The target is an alpha/beta hydrolase fold family protein.

Target sequence: MKYTEKNFDFIEIENEGFAGDYIKMPAFVGKLWMKSNVKKLRSMMGGVSKDISTRPIIVEDKNIKGYKNDIRIRIYKPEEDKKRPVMIFIHGGGWFAGSIDAVHDYCKAISDKADTLVISVDYGLAPENPYPTGVEDCYAAVKWAIENKDELNIDTDNVIVSGDSAGGNYSAVISIMARDRKEFNIAKQILLYPATDLQSMEADNSDKMAKIFSEIILEWYLKRKAKATDKYVSPMHCDDLSNLASAFIVVGDLDFLHESSLKYAEKLEKAGNEVKFSLYKNTRHAFIDNTGNCPQADALIEEVVEFIKG

Starting minibinder sequence: MSRKERLRRTLEEYLEAAEENGGRVRFSDIDTSDLDIDEYFIFYFFPFFRSNGYRPPVDDVVDLL

Here is the predicted structure of the unmutated complex.
């Protein structure tokens, strides 16, 4: 496994405990508030980004056929018409939140710097669209890109799936789905602080409110339609990880997904896949949302570009 | 004091305390006693959902009310 560490001086505000230590309310009050305030929770997701592109990038929204409903995609490409790799990018947000707008500047930067056609997927969100709607929407977007290869002028030997957090989960699952279904090949999977093991998220109770939050998100996402151990929910639990896309995995050392991301990288390598892994020191979760404003996001973009081109 | 003014003051107190203490602050060190339940949980959950360097965009948070 090609392993790299990157050091950063950036330190986010450190939280030495959650409200649970000084709140006299039962845990179910927090659960009820979250269930009643999904829209507010969604509105808190994201960061502050800016356009860092160095040339004009064509941006176009289209509706395509998804799993049950039409979904929106956003297509990014440089102006020059030539054959390019394609990246299907899948945003994060705990399967219940996030948007293609939140990752817009990141996708534009990748299209520019990697000279790559990028498709960002506005997939169906839980709880309205529980498992498997979102992941099947993203799978349909990959298939749509390949079916439209001549119009898009893409190299179907260079199909890349990539995503952050829950989108990293979807990207890993879609790599397995593509192998299992044999409908197309994925050349590369680029997994940014991915959620690979939803069972461990349920079992971790070192922080009481983080546990409650994880339980609610998993209830919204799974709605008893799948087990946390199903391979299309938690790729960590897939018995056969052979013959998958070449993987690049990045995670921060202060990220709750650090250990599981490393473990998944090790499992992929043990199964015979090519794997690159980068650990970002002093780095927390979801930093691509701060594209252009965060040294971690800038460094990640450079590494992603290198991996695409290499 | 309006709801938005209370939430803004509380967010600014949290961020100021963190800057003064090298990025370390407990929620229990910030007075939340005059917040209603919505203000309280917006304040509580905001640092979880946004990574924005040392300072979340306070205006966006108070506009959730």
């Amino acid at each position: 496994m090609k392993y790299t560490e990157k050091n950063f001086d950036f330190i986010e505000i450190e939280n030495e405990g959650f409200a649970g230590d000084y709140i006299k309310m039962p845990a179910f009050v927090g659960k009820l508030w979250m269930k009643s305030n999904v829209k507010k929770l969604r509105s808190m997701m994201g960061g502050v980004s800016k356009d860092i592109s160095t040339r004009p990038i064509i941006v176009e929204d289209k509706n395509i056929k998804g799993y049950k409903n039409d979904i929106r995609i956003r297509i990014y490409k440089p102006e020059e018409d030539k054959k390019r790799p394609v990246m299907i990018f899948i945003h994060g947000g705990g399967w219940f939140a996030g948007s293609i707008d939140a990752v817009h500047d990141y996708c534009k930067a990748i299209s520019d710097k990697a000279d790559t056609l990028v498709i960002s997927v506005d997939y169906g969100l839980a709880p309205e669209n529980p498992y498997p709607t979102g992941v099947e929407d993203c799978y349909a977007a990959v298939k749509w890109a390949i079916e439209n290869k001549d119009e898009l002028n893409i190299d179907t030997d260079n199909v890349i799936v990539s995503g952050d957090s829950a989108g990293g989960n979807y990207s890993a699952v879609i790599s397995i789905m593509a192998r299992d279904r044999k409908e197309f090949n994925i050349a590369k999977q680029i997994l940014l602080y991915p959620a690979t093991d939803l069972q461990s998220m349920e079992a971790d109770n070192s922080d009481k409110m983080a546990k409650i939050f994880s339980e609610i998100i998993l209830e919204w996402y799974l709605k008893r339609k799948a087990k946390a151990t199903d391979k299309y929910v938690s790729p960590m639990h897939c018995d056969d990880l052979s013959n998958l896309a070449s993987a690049f995995i990045v995670v921060g050392d202060l990220d709750f997904l650090h250990e599981s991301s490393l473990k998944y990288a090790e499992k992929l390598e043990k199964a015979g896949n090519e794997v690159k892994f980068s650990l970002y020191k002093n780095t927390r979760h979801a930093f691509i949302d701060n594209t252009g404003n965060c040294p971690q996001a800038d460094a990640l973009i450079e590494e992603v570009v290198e991996f695409i081109k290499g | 004091m309006s709801r938005k003014e209370r939430l803004r003051r509380t967010l600014e107190e949290y961020l100021e305390a963190a800057e003064e203490n090298g990025g370390r602050v407990r929620f229990s060190d910030i007075d939340t006693s005059d917040l209603d339940i919505d203000e309280y949980f917006i304040f509580y959950f905001f640092p979880f959902f946004r990574s924005n360097g040392y300072r979340p965009p306070v205006d966006d948070v108070v506009d959730l009310l």

All structures and binding changes here are computed predictions, not measurements.

If we mutate binder Ala18 to Ser, Arg26 to Lys and Phe46 to Leu, do we lose predicted affinity? Ala18 touches target Ile13, Arg26 salt-bridges target Glu16, and Phe46 grazes target Met44.

Prediction: No, affinity is kept, and the starting design remains the running best. Ser18 and Lys26 make no steady contact, while Leu46 rests on target Met44. The lost contacts may be minor or offset.

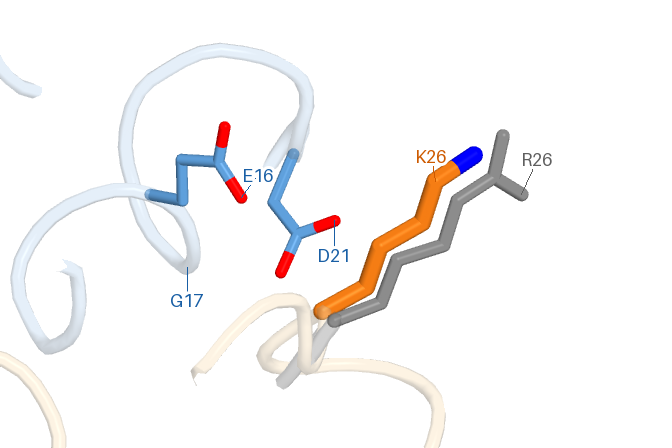
Binder Arg26 to Lys near target Glu16, Gly17 and Asp21, with old side chains gray, new ones orange and target residues blue. Each close-up shows one of several predicted models, with close polar atoms joined by dashes; some don't hold up in repeat predictions, and the text doesn't count them.

Is the binder predicted to bind better with Gly23 to Gln, Arg24 to Ile and Arg26 to Ile? Gly23 makes a backbone hydrogen bond with target Glu14, and the arginines salt-bridge target Glu14 and Glu16.

Prediction: No, worse, with no reliable pose. Removing both positive charges beside an acidic loop may be responsible.

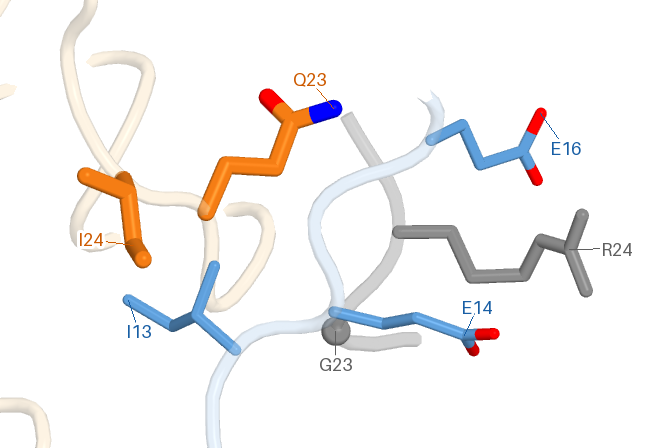
Arg24 to Ile and Gly23 to Gln, overlaid on the earlier pose by target Ile13, Glu14 and Glu16.

Are Leu15 to Thr, Arg24 to Glu and Gly53 to Phe likely to make the binder stickier? Leu15 grazes target Ile13, Gly53 grazes target Glu12, and Arg24 pairs with the two target glutamates.

Prediction: No, likely less sticky, and the binder cannot be placed confidently. Glu24 might repel the acids that arginine attracted.

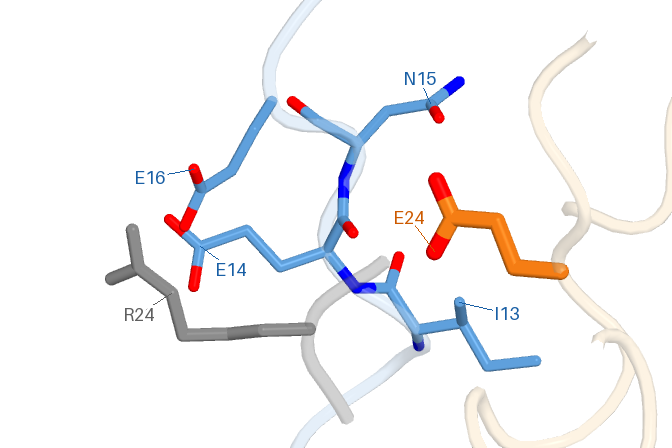
Arg24 to Glu, overlaid on the earlier pose by target Glu14 and Glu16.

Are Phe27 to Tyr, Phe41 to Tyr and Phe45 to Leu predicted to strengthen or weaken binding? Phe27 contacts target Phe18 and Tyr22; Phe41 and Phe45 cover a hydrophobic patch around target Trp33.

Prediction: They weaken it, leaving the pose uncertain. Added hydroxyls or the smaller leucine may fit these surfaces poorly.

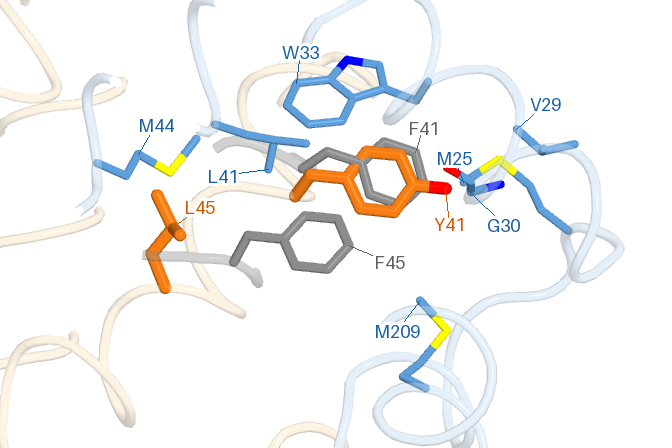
Phe41 to Tyr and Phe45 to Leu, overlaid on the earlier pose by target Met25, Trp33 and Leu41.

Do Asp38 to Tyr, Phe41 to Met and Phe49 to Trp cost predicted affinity? Asp38 hydrogen-bonds to target Trp33, Phe41 lies against it, and Phe49 meets target Leu41, Met44, Met45 and Phe213.

Prediction: Yes, affinity falls, and no dependable pose emerges. The patch may be sensitive to side-chain shape as well as greasiness.

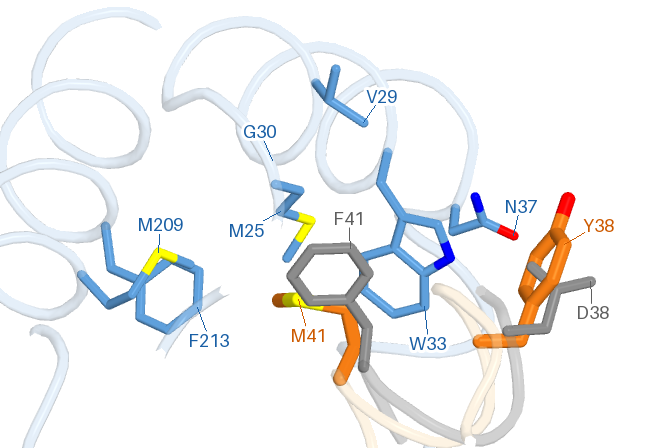
Phe41 to Met and Asp38 to Tyr near target Met25, Trp33 and Asn37.

Is modelled binding better with Ile42 to Met, Phe48 to Tyr and Arg50 to Pro? Ile42 touches target Trp33, Phe48 touches target Phe18, and Arg50 hydrogen-bonds to the backbone of target Ser43.

Prediction: Yes, better, and this becomes the running best. Met42 reaches target Lys40 as well as Trp33, Tyr48 meets target Gly17 and Ala210 and hydrogen-bonds to Asp207, and Pro50 grazes target Asn15. The added reach may help, though no mutation is tested alone.

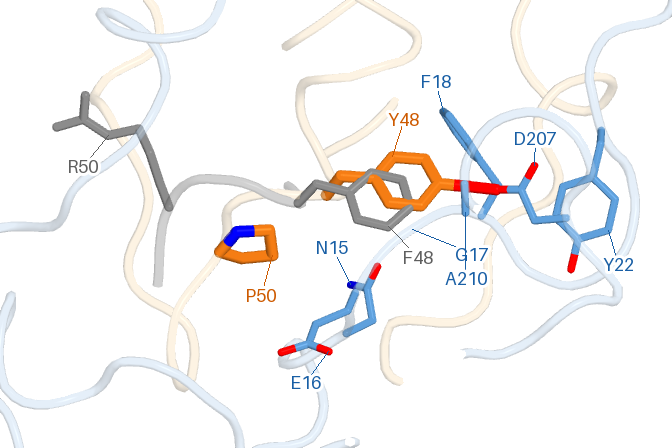
Phe48 to Tyr and Arg50 to Pro near target Asn15, Phe18 and Asp207.

Are Glu16 to Arg, Met42 to Leu and Asn52 to Ile likely to make the binder stickier? Binder Glu16 has no steady contact, Met42 spans target Trp33 and Lys40, and Asn52 hydrogen-bonds to the backbone of target Arg284.

Prediction: No, likely less sticky. Arg16 stays free, Leu42 keeps the same partners, and Ile52 packs around target Phe287. The hydrogen bond from position 52 disappears, as does one from binder Ser51 to target Asn290, perhaps outweighing the new packing.

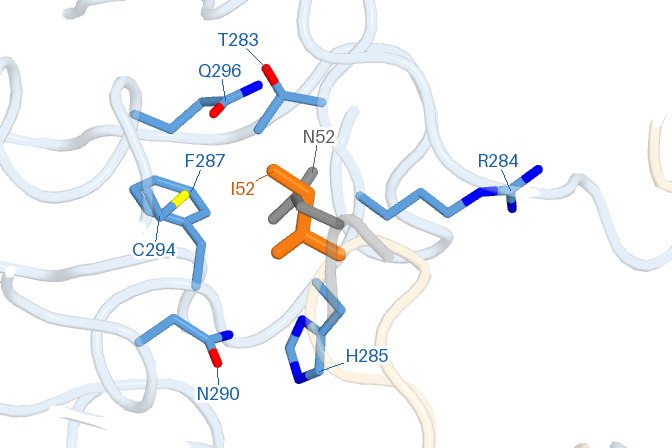
Asn52 to Ile near target Arg284, Phe287 and Cys294.

Should we expect Ala18 to Phe, Ile37 to Leu and Phe49 to Val to strengthen or weaken binding? Ala18 grazes target Ile13, Ile37 touches target Met25, and Phe49 sits among target Leu41, Met44, Met45 and Phe213.

Prediction: They weaken it. Phe18 meets target Ile13 and Glu14, and Leu37 shifts to target Trp33. Val49 loses target Leu41 and Phe213, suggesting it is too short.

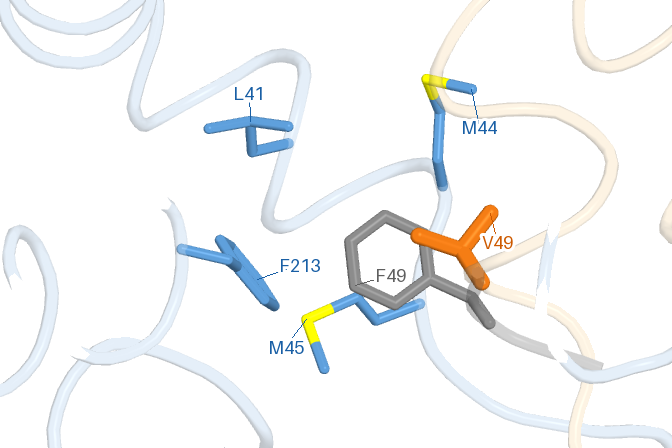
Phe49 to Val near target Leu41, Met44, Met45 and Phe213.

If we change Phe41 to Leu, Asn52 to Leu and Leu64 to Tyr, do we lose predicted affinity? Phe41 contacts target Met25, Val29, Gly30 and Trp33, Asn52 bonds to target Arg284, and Leu64 touches target Ser43.

Prediction: Yes, affinity falls sharply, with no trustworthy pose. Losing the ring at 41 is one plausible cause.

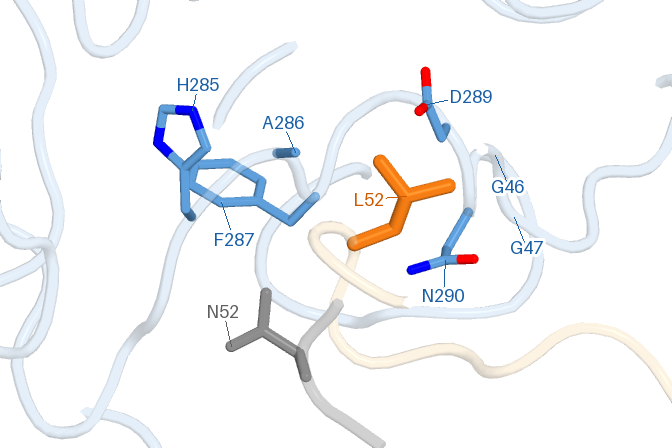
Asn52 to Leu, overlaid on the earlier pose by target His285, Phe287 and Asn290.

Is the binder predicted to bind better with Tyr44 to Asn, Pro47 to Thr and Tyr48 to Ile? Both tyrosines hydrogen-bond to target Asp207, and Pro47 lies against target Gly17 and Phe18.

Prediction: No, about the same, so the running best stands. Asn44 and Ile48 both touch target Met209, and Thr47 makes a backbone hydrogen bond to target Asn15. The bonds to target Asp207 appear replaceable.

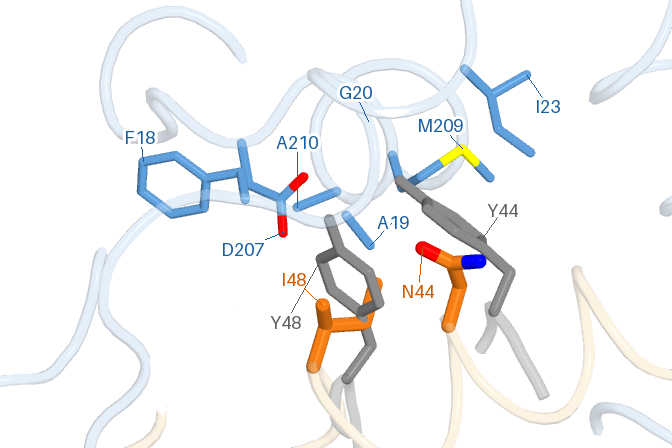
Tyr44 to Asn and Tyr48 to Ile near target Asp207, Met209 and Ala210.

Are Phe41 to Leu, Phe43 to Tyr and Asn52 to Ile likely to make the binder stickier? Phe41 covers the patch at target Trp33, Phe43 touches target Phe18, and Asn52 bonds to target Arg284.

Prediction: No, likely far less sticky, and the pose is unresolved. Leu41 and the loss of Asn52 again accompany a large drop, so their effects cannot be separated.

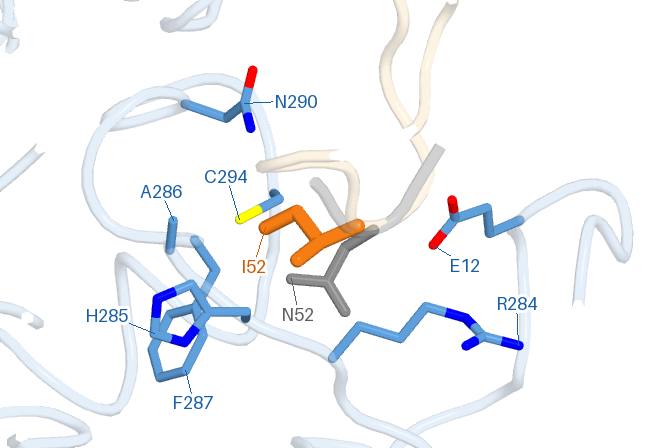
Asn52 to Ile near target Arg284, His285 and Phe287.

Are Pro50 to Arg, Ser51 to Asn and Asn52 to Ile predicted to strengthen or weaken binding? Pro50 grazes target Asn15, Ser51 hydrogen-bonds to target His285, Ala286 and Asn290, and Asn52 to target Arg284.

Prediction: They strengthen it greatly, giving a new running best. Arg50 salt-bridges target Glu12 and Glu16, while Asn51 and Ile52 form backbone hydrogen bonds with target Arg284 and His285 respectively. Since Ile52 also appeared in weaker variants, the gain probably depends on its neighbors and their rearranged contacts.

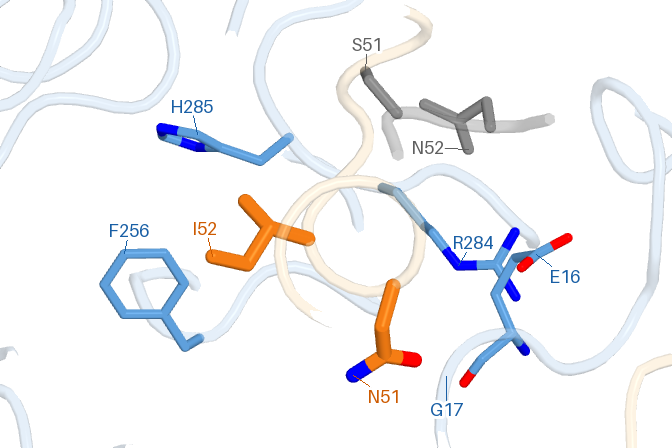
Asn52 to Ile and Ser51 to Asn by target Glu16, Arg284 and His285, with the old binder overlaid on the new pose.

Do Ala18 to Val, Pro56 to Thr and Asp60 to Thr cost predicted affinity? Ala18 grazes target Ile13, Pro56 rests on target Met44, and Asp60 has no steady partner.

Prediction: No, we gain affinity, and this becomes the running best. Val18 packs against target Ile13, Thr60 brushes target Ser43, and Thr56 hydrogen-bonds to the backbone of target Met44 and Gly46. Threonine offers a hydroxyl and a backbone NH that proline lacks, which may explain the gain.

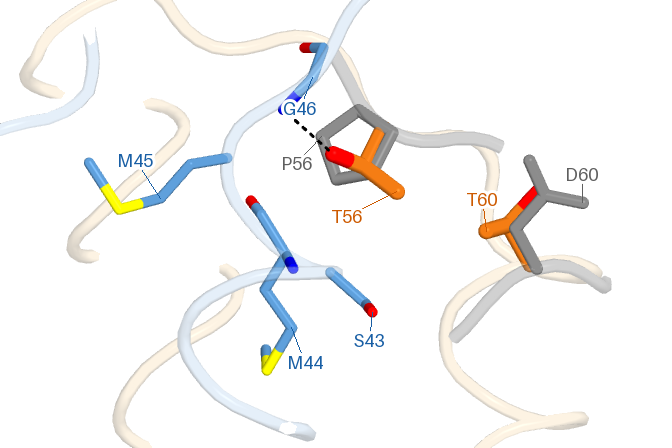
Pro56 to Thr and Asp60 to Thr near target Ser43, Met44 and Gly46.

Is modelled binding better with Tyr14 to Arg, Ser28 to Gly and Asp38 to Thr? These residues hydrogen-bond to target Gly17, Asp21 and Trp33 respectively.

Prediction: No, much worse, with no confident placement. Disturbing several polar anchors together may be too costly.

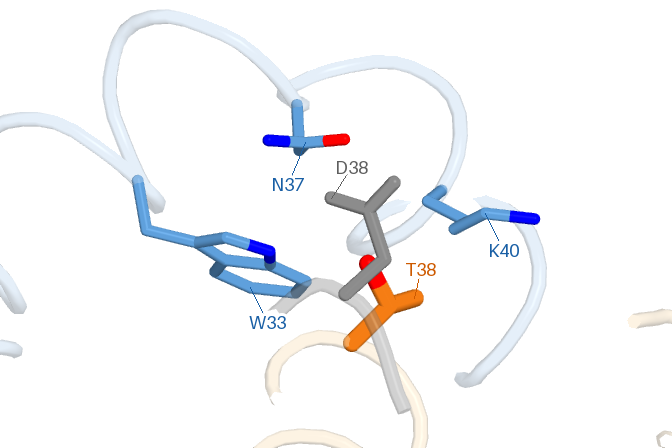
Asp38 to Thr near target Trp33, Asn37 and Lys40.

Are Val18 to Lys, Tyr40 to Leu and Gly53 to His likely to make the binder stickier? Val18 contacts target Ile13, Tyr40 covers target Ile23 and Met25, and Gly53 grazes target Arg284 and His285.

Prediction: No, likely far less sticky. Lys18 and Leu40 make only glancing contacts. His53 reaches target Ile13, Arg284 and Asn290, but binder Asn51 loses its bond to target Arg284. Thinner packing and a displaced loop could both contribute.

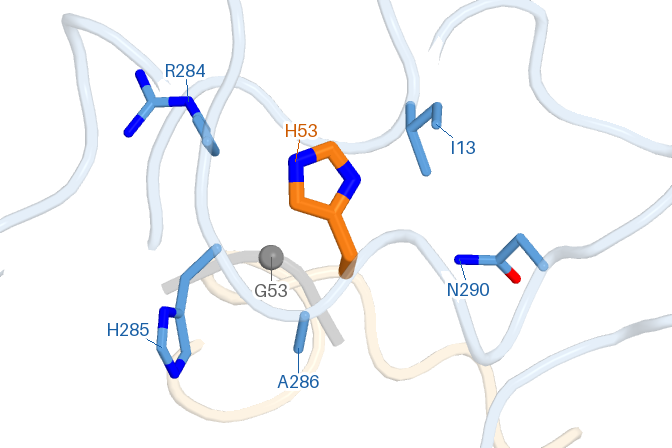
Gly53 to His near target Ile13, Arg284 and Asn290.

Should we expect Asp38 to Gln, Phe41 to Ala and Asn51 to Thr to strengthen or weaken binding? Asp38 bonds to target Trp33, Phe41 now reaches from that residue to target Ile23 and Met209, and Asn51 bonds to target Arg284.

Prediction: They weaken it greatly. Gln38 and Thr51 preserve those hydrogen bonds, but Ala41 touches only target Trp33, so the missing ring is the likeliest cause.

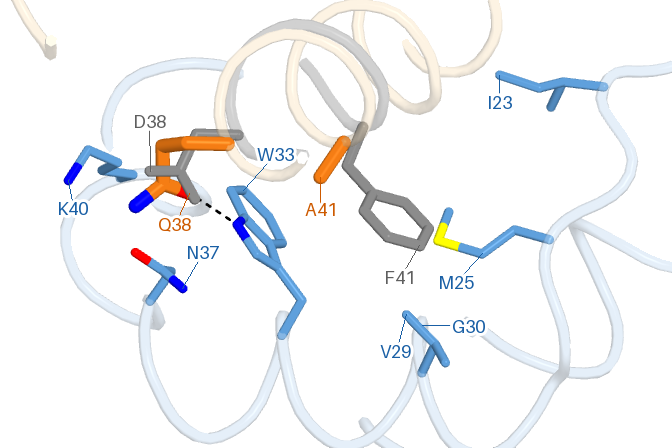
Phe41 to Ala and Asp38 to Gln near target Ile23, Met25 and Trp33.

If we mutate Arg26 to Val, Phe41 to Trp and Phe45 to Trp, do we lose predicted affinity? Arg26 now salt-bridges target Asp21, and both phenylalanines lie against target Trp33 and its surroundings.

Prediction: Yes, affinity falls. Val26 has no steady contact, Trp41 loses target Met209, and Trp45 adds target Met209 and Ile212. Binder Tyr14, Val25 and Phe27 also lose contacts, so the lost charge or bulkier rings may unsettle the fit.

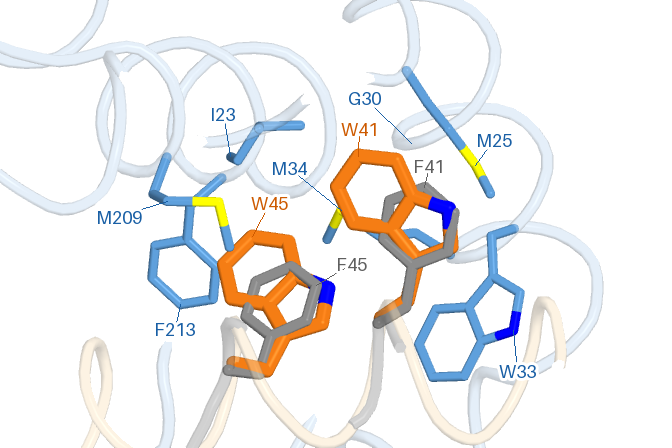
Phe41 to Trp and Phe45 to Trp near target Trp33, Met209 and Phe213.

The best design overall comes from the step introducing Val18, Thr56 and Thr60. It also carries Met42, Tyr48, Asn51 and Ile52, with Arg50 restored, and is predicted to bind far better than the start.

Final sequence: MSRKERLRRTLEEYLEAVEENGGRVRFSDIDTSDLDIDEYFMFYFFPYFRNIGYRTPVDTVVDLL

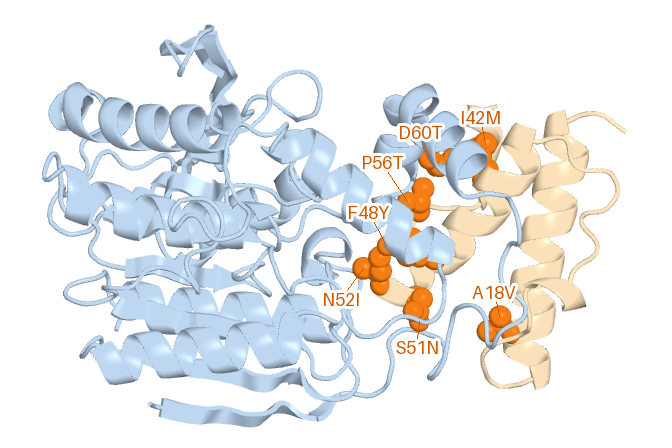
The final complex, with the target pale blue, the binder pale orange and side chains differing from the start as orange spheres.

The predictions favor phenylalanine at binder positions 41, 45 and 49, covering the hydrophobic surface around target Trp33, Leu41, Met44 and Phe213, flanked by Tyr40 and Met42. Every variant replacing one of these phenylalanines fared worse, although always alongside other mutations. Positions 44 and 48 seem more tolerant.

Around this core, the predictions favor Arg26 and Arg50 facing target Asp21 and Glu16, and Arg24 along the same acidic loop. They also favor hydrogen-bonding side chains at 14, 28, 38 and 56, a small hydrophobe at 18, and Asn51 with Ile52 against target Arg284 and His285. They argue against shrinking or enlarging the core rings, putting negative charge beside the acidic loop, or crowding Gly53.